Editing a minibinder against a Bacteroidota DUF4286 protein

The surface covered by this binder was mostly beta strand, with hydrophobic side chains among small polar ones, bordered by acidic loops and by a helix carrying basic residues. It belonged to a DUF4286 domain-containing protein from Bacteroidota, and the sequence used may represent one domain of that protein. All structures and binding effects described here were inferred by computation, and none was observed experimentally.

Target sequence: MIIYNVTIQVDWSIHEDWLQWMNSVHIPETLNTGMFTHHRLVRLLEVEETDGPTYAVQYFTPTVFNYHQFKDNFSGYIRQKEIENWGDKMISFATVMQVVDEV

Starting binder, 67 residues: QIEVYNSSKNPKARARMLRLLLALGVNPTQVELNMPESDFDPDSSEEDREEFRRAYAAFMAERRRQQ

Predicted starting complex, target first:
């Protein structure tokens, strides 16, 4: 199981609008690529929030092949839409992870 | 390697990225840095550029401690 994890900090001024857009637009669009089976959206607790709240969205897929297909064919235009909507008020970074154990 | 999605020419947004990475305990040696000040918007204020320089100095200090 592979996790494409995106950590996101948003300006306080866009927080509620961004969260609604994430749930109603961005996450459905990412899942509709067919590359991921499901997602999890979490807010990070116990972190400095002066610049804004921090979230992580995790997209799950059974194969690294699907992740590479997403990166090669879809991620560019999806990120471009983020930039067009939110500009400098949203920053993010990604880590790709393999599940090695779970309870 | 950690993939940073910030392509902004805004020094304040880049400073926020560096502070976020440190706040989350990201090892700075795992981040590919390419943040030349020459890429910043020419209209960026000196105050915002100084904010970036402070964040960059803190990030690079932690990077040296991790090496």
């Amino acid at each position: 199981m592979i996790i494409y994890n995106v950590t996101i900090q948003v300006d306080w001024s866009i927080h509620e609008d961004w969260l609604q857009w994430m749930n109603s637009v961005h996450i459905p669009e990412t899942l509709n690529t067919g590359m991921f089976t499901h997602h999890r959206l979490v807010r990070l607790l116990e972190v400095e929030e002066t610049d804004g709240p921090t979230y992580a969205v995790q997209y799950f897929t059974p194969t690294v092949f699907n992740y590479h297909q997403f990166k090669d064919n879809f991620s560019g235009y999806i990120r471009q839409k983020e930039i067009e909507n939110w500009g400098d008020k949203m920053i993010s970074f990604a880590t790709v992870m393999q599940v090695v154990d779970e309870v | 390697q950690i993939e940073v999605y910030n392509s902004s020419k805004n020094p304040k947004a880049r400073a926020r990225m560096l502070r976020l990475l440190l706040a989350l305990g990201v090892n700075p040696t795992q981040v590919e840095l390419n943040m030349p000040e020459s890429d910043f918007d020419p209209d960026s204020s000196e105050e915002d550029r100084e904010e970036f320089r402070r964040a960059y100095a803190a990030f690079m200090a932690e990077r040296r401690r991790q090496q």

The binder began with an extended segment whose Glu3 and Tyr5 made backbone hydrogen bonds to target Ala94 and Ser92, much as neighbouring strands do. Its first helix laid Met17, Leu20, Leu21 and Leu24 over the patch around target Ile91 and Phe93, while its Arg16 and Arg19 reached target Asp51. Each variant was made from the running best, initially this starting design, and compared with it.

The first variant changed binder Leu20 to Phe. The leucine, in the first helix, had rested against target Gln9, Ile91 and Phe93. The edit was predicted to be neutral. The ring kept those partners and added target Thr54, and binder Arg16 gained a salt bridge to target Asp11, but binder Arg19 lost its bridge to Asp51 and binder Leu24 left target Leu44. Gains and losses may have cancelled, and the leucine stayed.

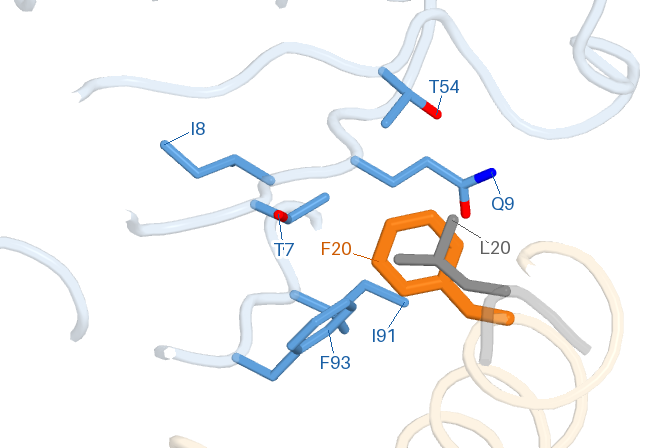
Binder Leu20 to Phe near target Gln9, Thr54, Ile91 and Phe93, with the old side chain in gray, the new one in orange and target residues in blue. These views use one predicted model apiece and draw its polar contacts as dashes; the description keeps to bonds found in a majority of the models.

Binder Glu3 to Leu altered a residue in the extended segment that had formed a salt bridge with target Lys71 and a backbone hydrogen bond with target Ala94. Computed binding was about the same, and the edit was not kept. The backbone bond survived and the salt bridge vanished. That charge pair probably contributed little, as is common when water competes for both partners.

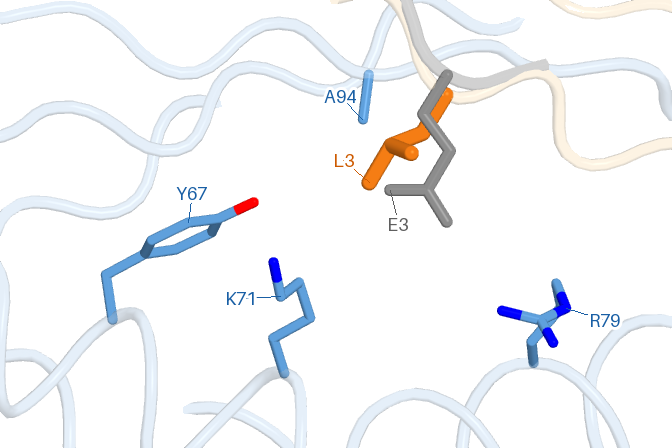
Binder Glu3 to Leu, with target Lys71, Arg79 and Ala94.

Another variant changed binder Met17 to Ala, at a helix position that had lain against target Ile91 and Ser92. Computed binding went down sharply. Alanine still touched Ile91 but no longer reached Ser92, and binder Tyr5 lost contact with target Val6. A lone methyl group probably left empty much of the space that methionine had filled.

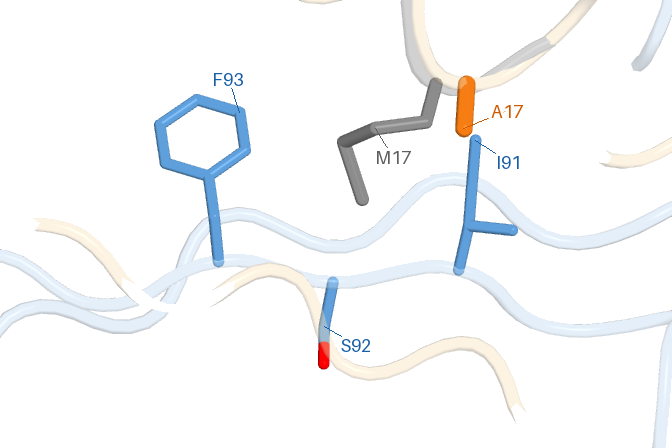
Binder Met17 to Ala, with target Ile91, Ser92 and Phe93.

Binder Asn6 to Leu replaced a loop residue that had only grazed target Ile91 and Ser92. This variant was more likely to bind, by the model, and became the running best. The leucine merely brushed Ile91, so the contacts did not explain the gain. A nonpolar side chain may simply have suited the edge of this hydrophobic patch better than an amide.

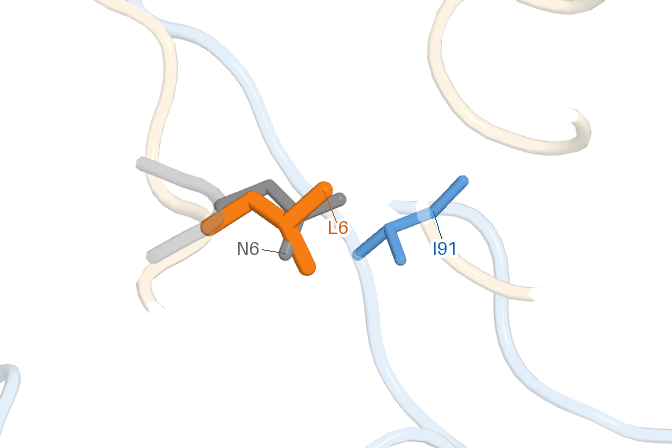
Binder Asn6 to Leu beside target Ile91.

With Leu6 in place, binder Met17 to Ile again altered the side chain lying on target Ile91 and Ser92. The result was expected to be a weaker binder. Isoleucine retained both contacts, but binder Leu20 came away from Ile91. Because isoleucine branches close to the backbone, it may have fitted less easily than the slender, flexible methionine.

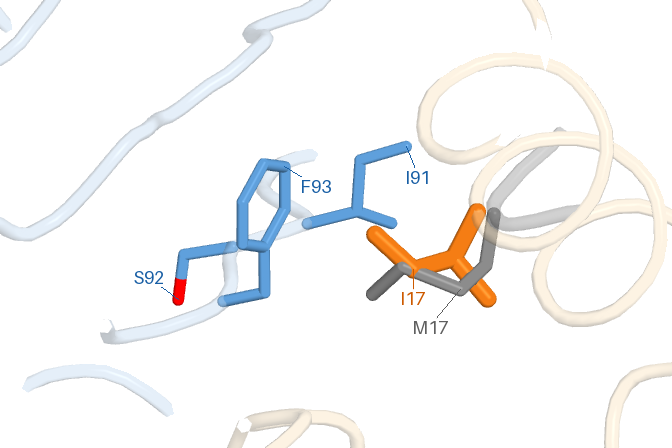
Binder Met17 to Ile, with target Ile91, Ser92 and Phe93.

Binder Met17 to Trp put a large ring system where methionine had met target Ile91 and Ser92. This was predicted to be strongly deleterious. Tryptophan touched Ile91 and hydrogen-bonded to the Ser92 backbone, and binder Tyr5 gained contact with target Phe93. The new interactions did not compensate, which suggested that the site needed a particular shape more than extra bulk.

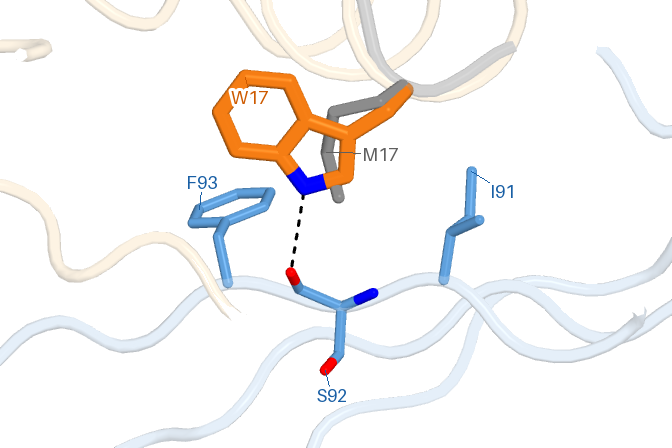
Binder Met17 to Trp, with target Ile91, Ser92 and Phe93.

In the extended segment, binder Tyr5 was changed to Trp. The tyrosine had hydrogen-bonded to target Tyr4 and lain against target Val6, Arg79, Ser92 and Ala94, with its backbone paired to Ser92. The variant was less likely to bind, by the model. Tryptophan kept the backbone pairing but lost Tyr4 and Val6, while binder Ser7 picked up target Ile83. The larger ring may have been awkward to seat between the target's strand and helix.

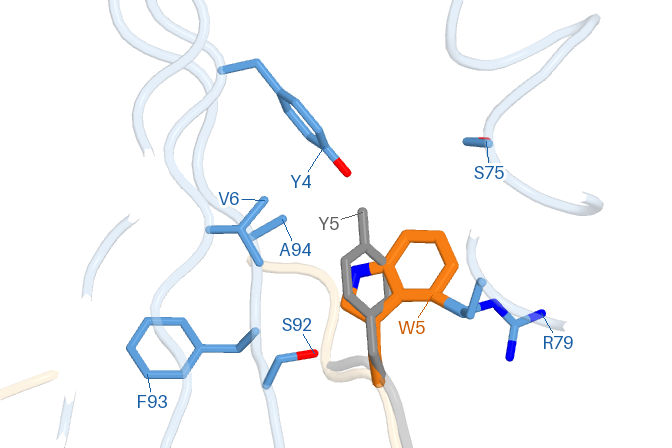
Binder Tyr5 to Trp, with target Tyr4, Val6, Arg79, Ser92 and Ala94.

Binder Arg16 to Asn shortened a helix residue that had leaned on target Asp51 and hydrogen-bonded to its backbone. Computed binding fell steeply. Asparagine still touched Asp51 but made no such bond. Nearby contacts also shifted: binder Leu6, Ser7 and Ser8 gained some, while binder Tyr5, Ala13 and Leu20 each lost one. Arginine's reach and positive charge probably mattered in a region lined by target Asp11, Asp51 and Asp88.

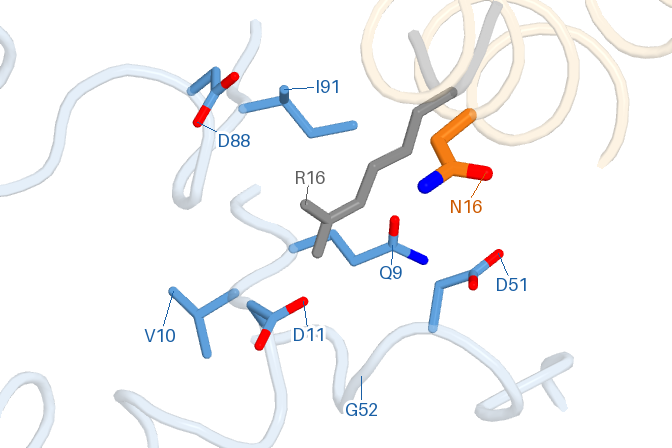
Binder Arg16 to Asn, with target Gln9, Asp11, Asp51 and Asp88.

Near the start of the chain, binder Ile2 to Arg replaced a side chain that had sat on target Phe93 and Thr95. This variant was expected to be a much weaker binder. Arginine made only glancing contact with target Ala94 and Thr95, and binder Tyr5 exchanged target Val6 for Phe93. The likely cost was the loss of snug nonpolar cover over Phe93, which the long, charged side chain did not supply.

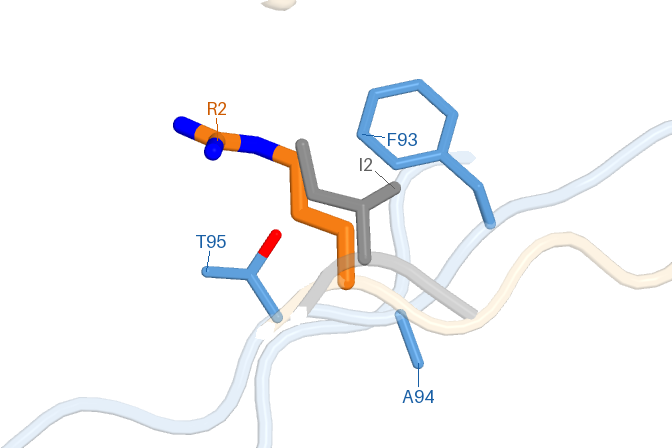
Binder Ile2 to Arg, with target Phe93, Ala94 and Thr95.

Binder Tyr5 to Leu removed the ring that had hydrogen-bonded to target Tyr4 and touched target Val6, Arg79, Ser92 and Ala94. The edit was predicted to be beneficial, and it joined Leu6 in the running best. Leucine kept the backbone pairing with Ser92 and nestled against Ser92, Phe93 and Ala94, while its backbone formed a hydrogen bond with Arg79. Since leucine also lacked the Tyr4 and Val6 contacts, their loss alone was an unlikely explanation for the tryptophan result. A compact side chain may have let this segment settle better against the strand.

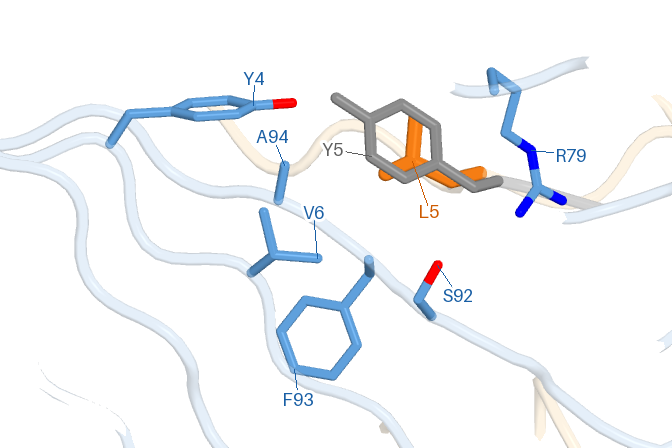
Binder Tyr5 to Leu, with target Tyr4, Arg79, Ser92, Phe93 and Ala94.

Binder Asn34 to Glu added a negative charge at a loop position with no lasting target contact. Computed binding went down. Glutamate made no lasting contact either, yet binder Leu5 left target Phe93, and the hydrogen bonds from binder Ser8 to target Asp88 and from binder Arg16 to the Asp51 backbone disappeared. The effect was presumably indirect, perhaps through the binder's fold or its overall charge.

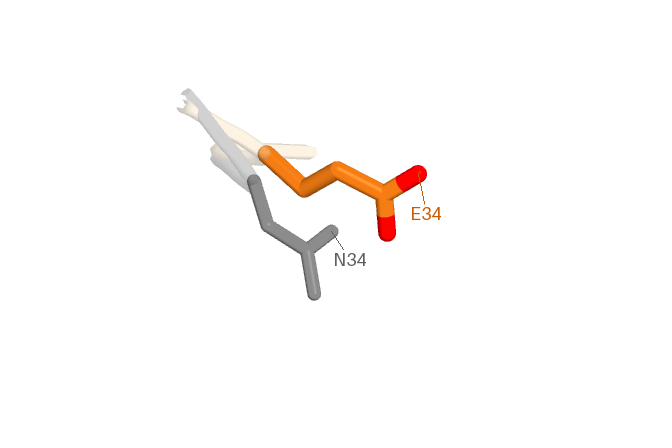
Binder Asn34 to Glu, with no target residue near enough to draw.

Binder Met17 to Ile was then tried with both Leu5 and Leu6 present, the methionine still resting on target Ile91 and Ser92. Once again the variant was less likely to bind, by the model. Isoleucine kept both partners and added target Phe93, while binder Arg16 stopped leaning on target Asp51. The repeated result supported the inference that fit mattered here more than a longer list of neighbours.

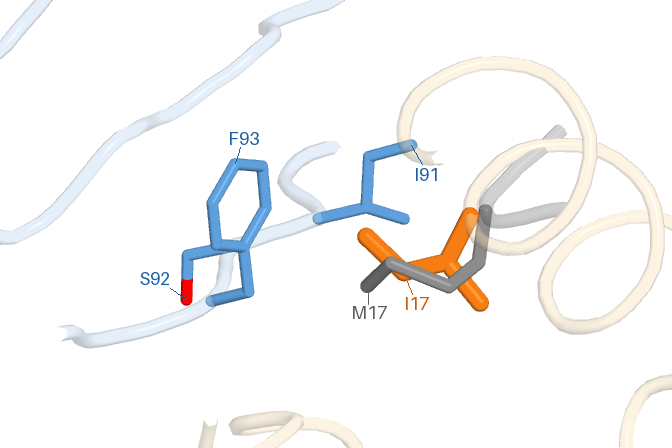
Binder Met17 to Ile, drawn with target Ile91, Ser92 and Phe93.

Binder Asp43 to Asn removed a charge from another loop residue without a steady partner on the target. Computed binding was essentially unchanged, and the edit was not carried forward. Asparagine also stayed clear of the target, and although binder Leu5 lost contact with target Ala94, this conservative swap seemed to matter little.

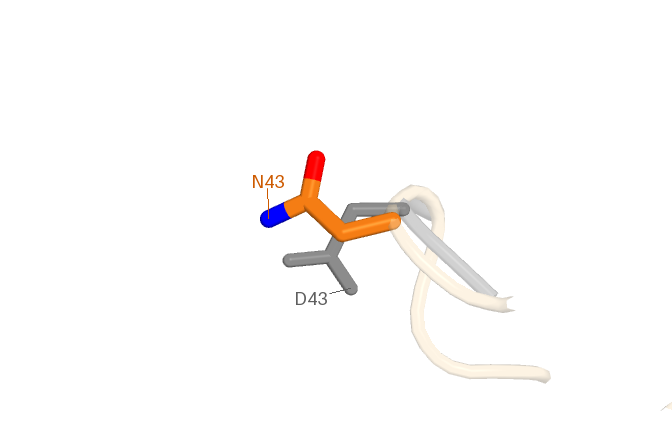
Binder Asp43 to Asn, with no target residue within drawing range.

In the first helix, binder Leu21 to Ile reshaped a side chain that had pressed on target Phe93. This was predicted to be highly deleterious. Isoleucine still touched Phe93 and binder Leu5 gained contact with target Arg79, so the contacts did not account for the drop. Branching next to the backbone is less favourable in a helix, and it may also have disturbed packing within the binder.

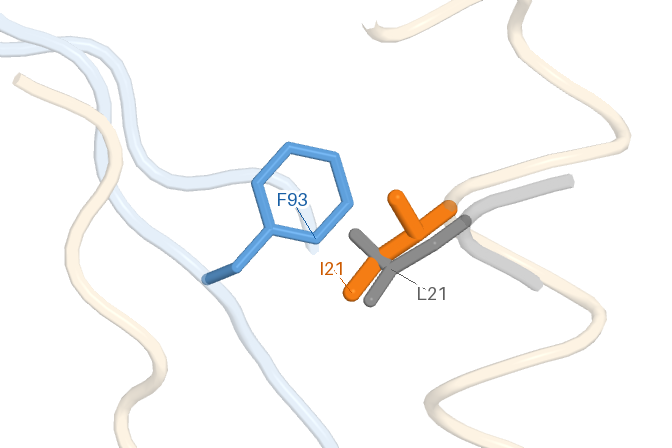
Binder Leu21 to Ile beside target Phe93.

One turn along, binder Leu24 to Ile altered a residue that had spanned target Leu44 and Phe93. The variant was expected to be a weaker binder. Isoleucine held Phe93 but lost Leu44, and binder Arg16 lost a salt bridge with target Asp11. Leucine, which carries its branch farther from the backbone, probably bridged the two hydrophobic partners better.

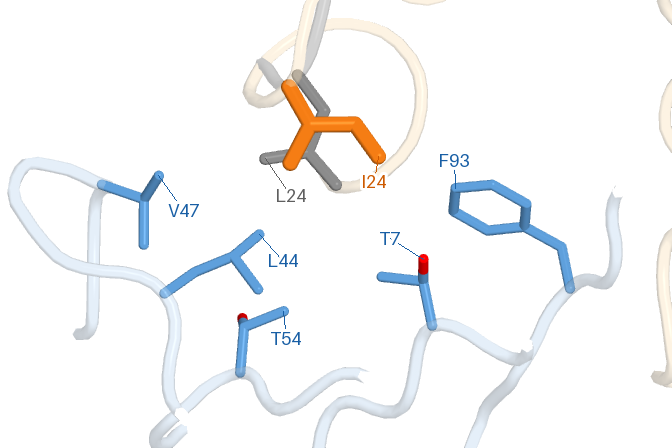
Binder Leu24 to Ile, with target Leu44, Val47 and Phe93.

Binder Met17 to Asn placed a short amide where methionine had covered target Ile91 and Ser92. The variant was far less likely to bind, by the model. Like tryptophan, asparagine touched Ile91 and hydrogen-bonded to the Ser92 backbone. Smaller, branched, bulkier and polar replacements had all fared worse, suggesting that a long, unbranched, nonpolar chain fitted best.

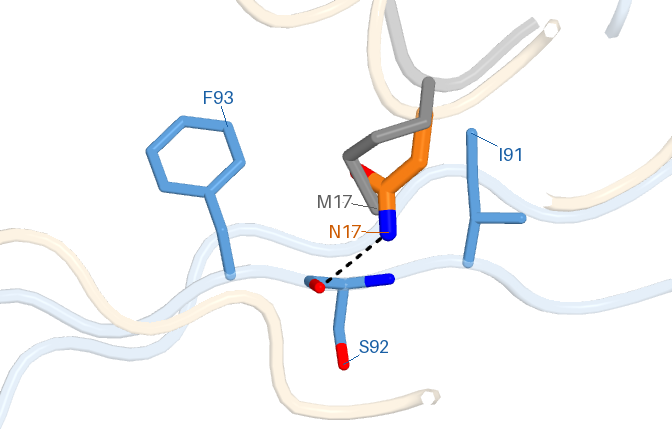
Binder Met17 to Asn, with target Ile91, Ser92 and Phe93.

The best design overall carried two edits, Asn6 to Leu and Tyr5 to Leu. It was expected to be a much stronger binder than the starting design, and its interface was predicted with confidence.

Final binder: QIEVLLSSKNPKARARMLRLLLALGVNPTQVELNMPESDFDPDSSEEDREEFRRAYAAFMAERRRQQ

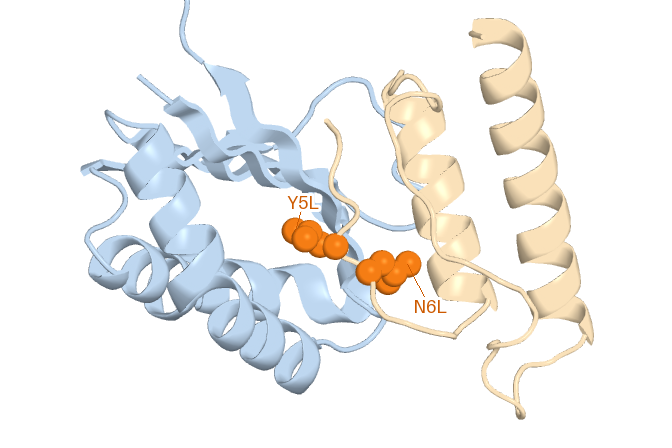
The final complex, with the target in pale blue, the binder in pale orange and the side chains that differ from the start as orange spheres.

The predictions favored well-fitted nonpolar cover over target Ile91, Ser92 and Phe93, supplied by binder Ile2, Met17, Leu21 and Leu24, with either leucine or phenylalanine at binder position 20. They favored leucines at binder positions 5 and 6, in a segment whose backbone stayed paired with target Ser92 and Ala94. Toward the acidic loops they favored the long, positive Arg16, which in the final model reached target Gln9, Asp11, Asp51 and Asp88, whereas the salt bridge from binder Glu3 appeared dispensable. On the binder, the changes predicted to be worth avoiding were arginine at position 2, tryptophan at 5, asparagine at 16, any tested replacement of Met17, isoleucine at 21 or 24, and glutamate at 34, even though that position lay off the interface.